# A minibinder against a proline-bearing loop of a bacterial RES family protein

A proline sits in a loop of this target, a bacterial RES family NAD+ phosphorylase, and offers its rigid, nonpolar ring to an approaching protein. A 79-residue minibinder was modelled against this loop and its surroundings. All structures and binding outcomes described here came from computation, and none was measured.

Target sequence: MASIAKALQFVSLRCPSSLPRLMVQVWRLVKEKYAESAFSGDGARQAGGRFNSPGQPVVYTSESLALAELEILVHLPTSHLLDTYAAFRASLPETSVESLDREALPDDWRANPVPRGVQAVGDEWLQSGRSLALRVPSAVVPAEANVLVNPEHSDIEAVEVDGPFNPEADDRLL

Starting binder sequence: QIEEFRKIYAKLKKSGGKGFTKDELIKLYQKVDDELDDLKALLFKNPPDPENPDDYTYLKSQYDFFKEFQEYLQQLLAR

Modelled complex:
């Protein structure tokens, strides 16, 4: 009995938990002054975003660092200002990421100022609490996706964050 | 403080940015951007109030000024 119990305990300690979870990687750039709160969602809570109205926190990430840089660059006068940003990489379980049906978006979803109907889609997702993250199309590069993360979701502890990193963008981008 | 920014903006518009280096315009852009960040937070904390609309209106007018200023700086830096 004691010998078998030790062997079972030894096997449990030596075997990793079952199969590794399939993880997806996403990227977020923030101004360096916000680096310590990069995944709080406070910016979107305060100002809203394309997929949320003000009031509830949400974290905007991109499926690639290149897309994350482009999402910032479209609003900057020069790529040199990316050096004042910190990059973070987050890993999420693949099963925790819901994909938005593009048919749910109104035709003008890329418009500026941001249509309320687009914000309402994200607001419904946030209020439902049904998933940790929502993959949405990028208004900057529509063939690619951004990933919204609900920082108040019960599974938030599954998000593994690395950083900060220097974005190291090439000067020729602007 | 906002009056200093208004004077700088007026000077920039009259000169088209002449007399400012690119580095000075970038630093000014960042200062204006910081003011916009502070005003976004203030506007969120002070939503429109029908009983006292002047507070929101005042903050919004400051935000609109700095937004216009930032857009102008972006135009100057893009040439």

In the starting model, that proline, target P77, was touched by Y29 from the binder's second helix and by Q74 and L77 from its third. Nearby, target L81 met binder I26, Y29 and Q30. Further along the second helix, binder D33, D34 and D37 formed salt bridges with a lysine pair on the target, K31 and K33, and binder F44 lay against the region around target R45 and Q46.

Each round made one substitution in the best design so far and was judged against that design.

## The second helix, from target Q46 to L81

Round 1 tried K40Q in the binder's second helix, where the lysine only grazed target Q46 and A47. The modelled interaction got stronger, and Q40 was carried forward. The glutamine packed against both residues and hydrogen-bonded to the backbone of Q46, while elsewhere binder Q74 gained a hydrogen bond to the backbone of target H75. A neutral amide probably suited this spot because it could pair with the backbone without bringing positive charge near the target's arginine and lysines.

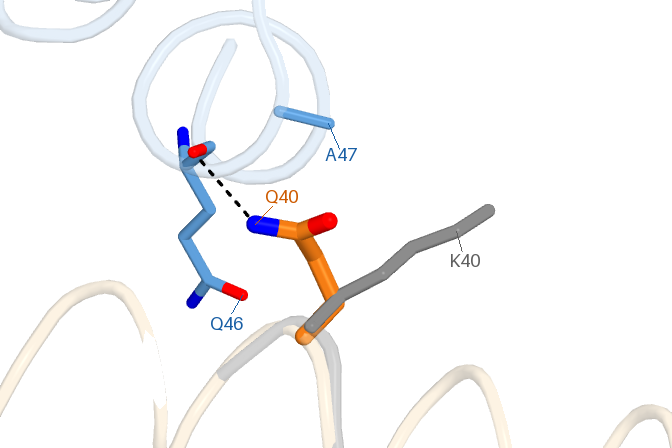
Binder K40Q beside target Q46 and A47, with the old side chain in gray, the new one in orange and target residues in blue. These views use one predicted model apiece and draw its polar contacts as dashes; the text goes by what most predictions agree on, which may be fewer bonds.

In round 2, Y29A replaced a binder tyrosine that packed against target P77 and L81 and hydrogen-bonded to the backbone of H75. The variant scored far below the best design so far and was dropped. It could not be placed on the target with confidence, so its contacts are unknown. Alanine lacks both the ring and the hydroxyl, and the likely cost was the loss of a side chain that bridged the target's loop and the following helix.

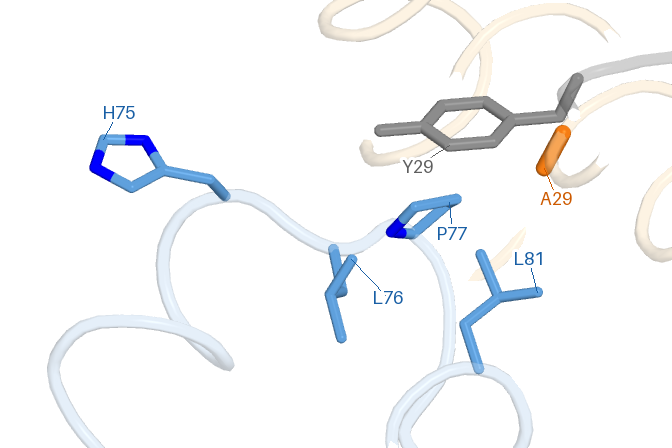
Binder Y29A with target H75, L76, P77 and L81.

About one helical turn earlier, binder I26 rested on target T78 and L81, and round 3 tested I26N. By the model, this design was much less likely to bind, and it was discarded without yielding a reliable bound structure. Isoleucine branches at its first side-chain carbon and presents methyl groups to its neighbours. Asparagine has neither feature, so its polar amide may have been a poor partner for the target's leucine.

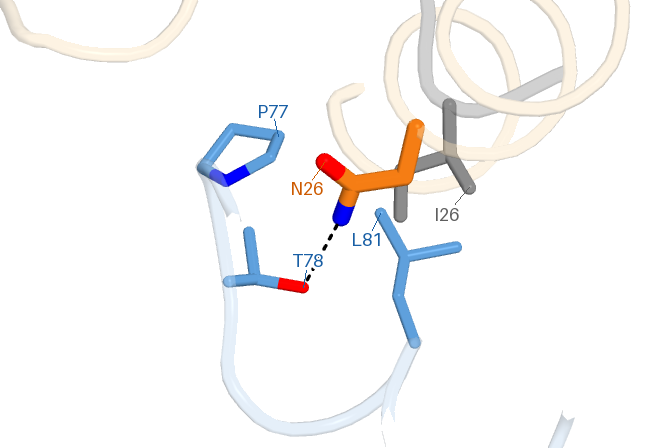
Binder I26N near target P77, T78 and L81.

## Around target P77 and across to R45

Round 4 introduced Q74F in the third helix, where the binder's glutamine was hydrogen-bonded to the backbone of target H75. The substitution was predicted to stabilize the complex and was kept. Phenylalanine could not make that bond, but it packed against target L76 and P77. Aromatic faces pair well with proline rings, and covering this nonpolar surface apparently outweighed the lost polar contact.

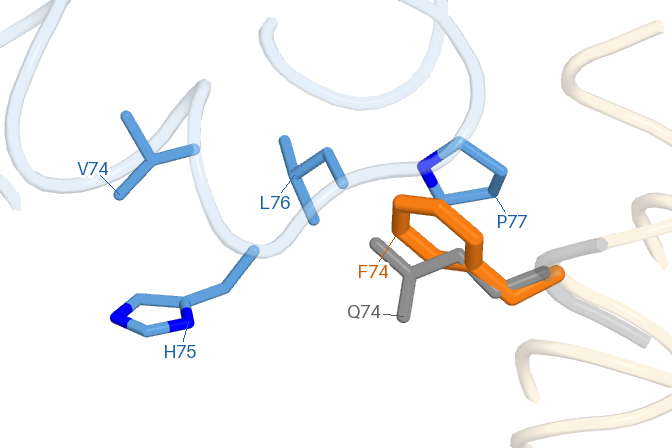
Binder Q74F alongside target V74, H75, L76 and P77.

One turn further on, binder A78 lightly brushed target P77. Round 5 made it A78D, which scored about level with the best design so far and was not adopted. The aspartate found no lasting partner, and binder F44 lost its contact with target G55. A short, negative side chain seemed to have little to gain here, and the alanine had offered little to lose.

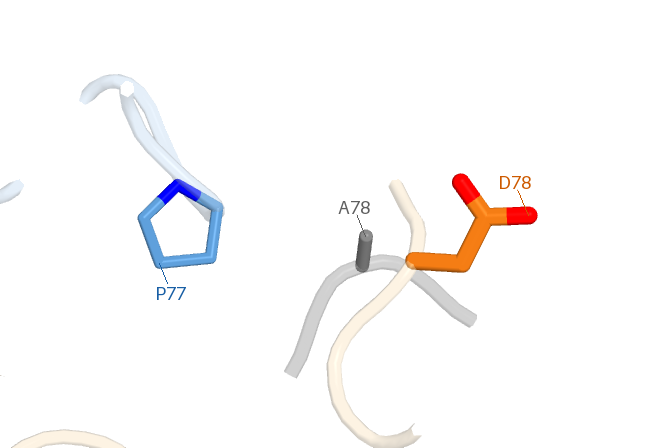
Binder A78D next to target P77.

Round 6 moved to F44Y, at a binder phenylalanine that lay against target R45, Q46 and G55. The modelled interaction was essentially unchanged, so F44 stayed. Tyrosine kept the packing on R45 and Q46 but not on G55, and its hydroxyl added no hydrogen bond to the target. The ring common to both residues probably did the useful work.

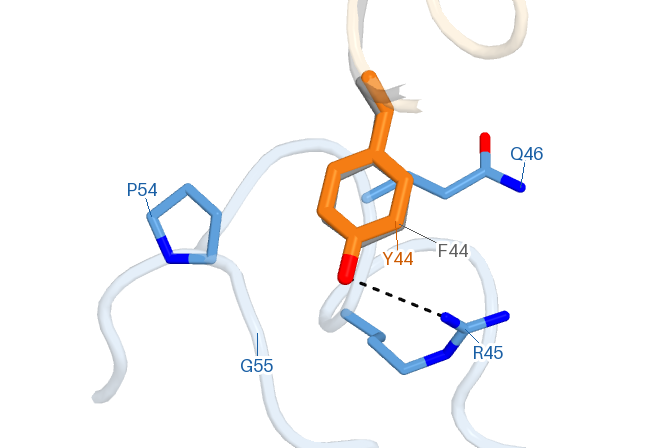
Binder F44Y with target R45, Q46, P54 and G55.

With F74I, round 7 exchanged the binder ring that covered target L76 and P77 for an aliphatic side chain. The complex was predicted to be less stable, and F74 was retained. Isoleucine made only glancing contact with target H75 and P77. Being hydrophobic was evidently not enough at this position, and the reach and flat face of phenylalanine probably mattered as well.

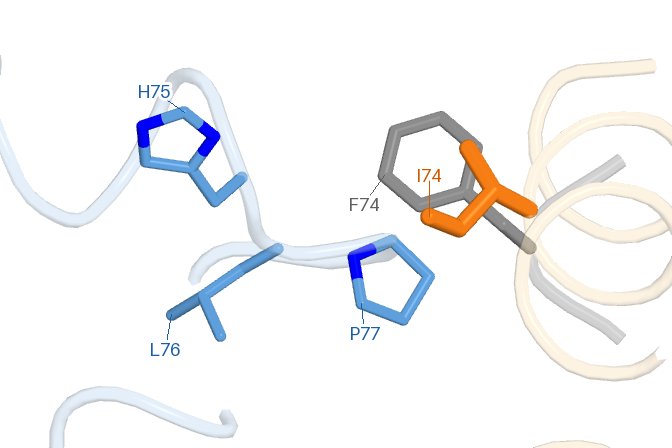
Binder F74I beside target H75, L76 and P77.

## The patch between target P77 and L81

Round 8 tested Y29H, with the binder's tyrosine then packing against target P77 and L81. The modelled interaction became much weaker, and the substitution was rejected. Histidine still touched P77 but no longer reached L81, and a new contact between binder D37 and target Y34 did not make up for it. Together with the alanine result, this suggested that the position needed a ring large enough to span the proline and the leucine.

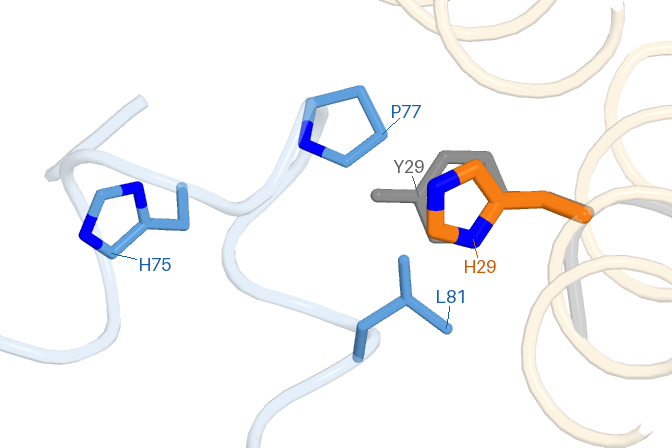
Binder Y29H with target H75, P77 and L81.

In round 9, I26W put the largest side chain where the binder's isoleucine met target T78 and L81. This was predicted to destabilize the complex severely, and I26 remained. No trustworthy bound arrangement emerged. A plausible explanation is that the indole was too bulky for the space and kept the second helix from settling against the target.

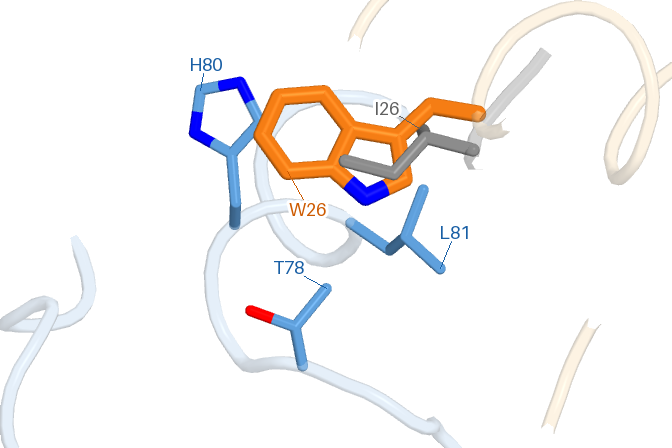
Binder I26W near target T78, H80 and L81.

## Along the third helix

Round 10 made D55L in the binder's third helix, at an aspartate with no persistent contact to the target. The design came out about as likely to bind as before, by the model, and was not taken forward. Leucine made no steady contact either, although binder F44 again slipped off target G55. This position was presumably too far from the target for added hydrophobic surface to help.

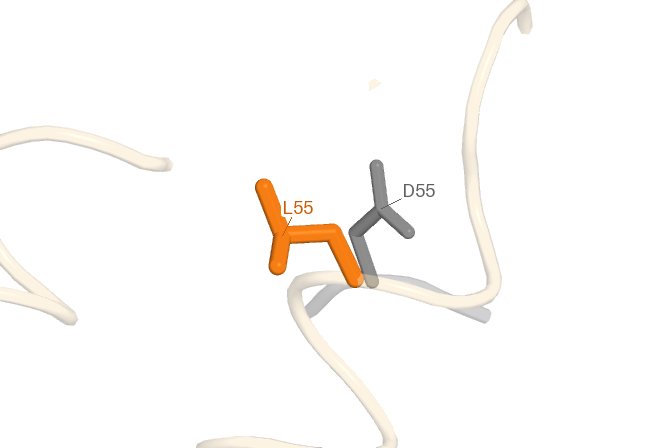
Binder D55L, with no target residue close enough to be drawn.

Round 11 tried A78R at the binder alanine that just skimmed target P77. It scored above the best design so far and took its place. The arginine packed against target P77 and L174 and hydrogen-bonded to the backbone of L73 and L76. Its long aliphatic stem could lie along nonpolar surface while its guanidinium group donated hydrogen bonds to backbone carbonyls. Aspartate has neither that length nor those donors, which probably explains why it had brought no benefit here.

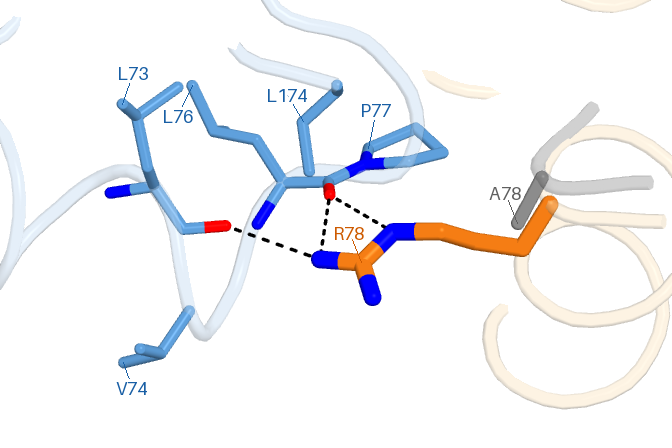
Binder A78R with target L73, V74, L76, P77 and L174.

## Near target T78 and in the binder's loops

K22R, in round 12, altered a lysine early in the binder's second helix that had no stable hold on the target. Predicted stability hardly moved, and K22 was left in place. The arginine grazed target P77 and T78, while binder R78 lost its packing on target L174. Unlike the arginine of the previous round, this one formed no hydrogen bonds to the target, and such light contact seemed to be worth little.

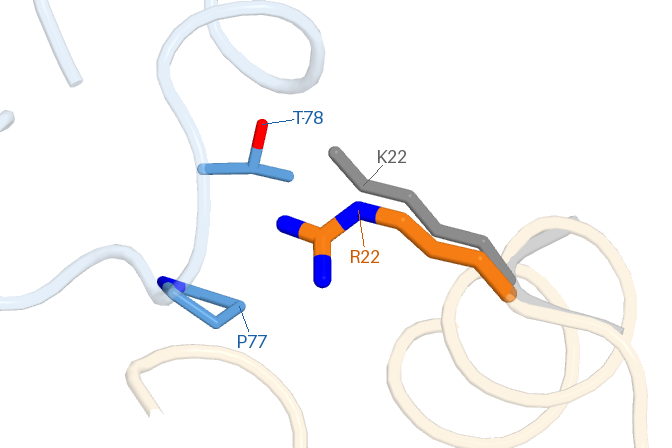
Binder K22R near target P77 and T78.

Round 13 examined I26T, again at the binder isoleucine lying on target T78 and L81. The variant scored about the same as the best design so far, which kept its isoleucine. Threonine held on to L81 but gave up T78. Like isoleucine, it is compact, branches at the first side-chain carbon and carries a methyl group. Its tolerance, set against asparagine and tryptophan, suggested that shape mattered more here than being wholly nonpolar.

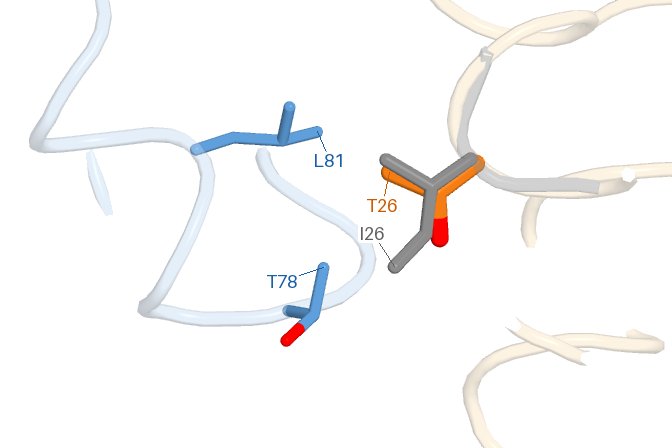
Binder I26T beside target T78 and L81.

In round 14, N52L changed a binder loop residue that made no regular contact with the target. The modelled interaction grew neither stronger nor weaker to any real degree, and the substitution was set aside. Leucine also stayed clear of the target, so it presumably had nothing to pack against.

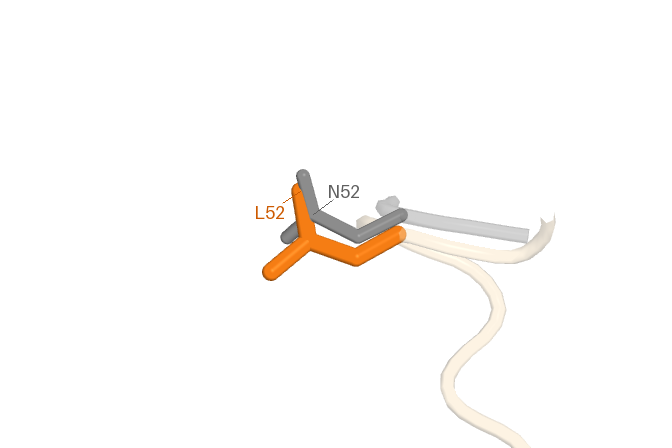
Binder N52L, with no target residue near enough to show.

Round 15 tested G19A in the loop before the binder's second helix, where the glycine likewise had no steady partner on the target. By the model, binding was about equally likely, and G19 stayed. The alanine did not engage the target, and the loop appeared to accept the extra methyl group.

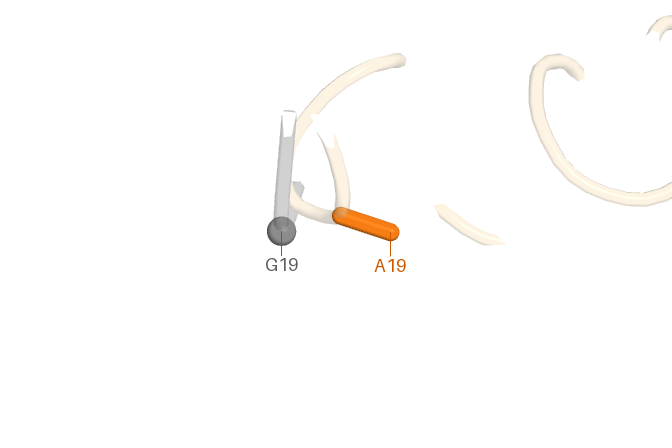
Binder G19A, with no target residue within drawing distance.

## What the target asks of a binder

The best design overall was K40Q/Q74F/A78R. It scored far above the starting design, and its interface was predicted with confidence.

Final binder sequence: QIEEFRKIYAKLKKSGGKGFTKDELIKLYQKVDDELDDLQALLFKNPPDPENPDDYTYLKSQYDFFKEFQEYLFQLLRR

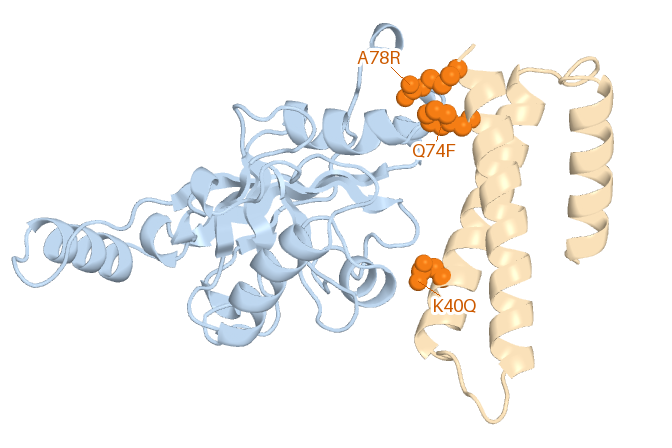
The whole final complex, with the target in pale blue, the binder in pale orange and the side chains that differ from the start as orange spheres.

The predictions favored a binder that surrounded target P77 and covered L81. That meant a large aromatic side chain at binder position 29, where tyrosine also hydrogen-bonded to the backbone of target H75, and a compact, branched residue such as isoleucine or threonine at 26. On the third helix, they favored an aromatic ring at binder 74 over target L76 and P77, and a long hydrogen-bond donor such as arginine at 78 to reach the backbone of target L73 and L76.

Around target R45 and Q46, the model preferred a neutral amide at binder 40 and accepted either phenylalanine or tyrosine at 44. Binder D33, D34 and D37 kept their salt bridges to the target's lysine pair in the final design, but they were never varied, so their contribution was not tested.

The predictions argued against shrinking the ring at binder 29, placing asparagine or a bulky residue at 26, and trading the ring at 74 for isoleucine. Substitutions at binder 19, 22, 52 and 55, which touched the target lightly or not at all, brought no predicted gain.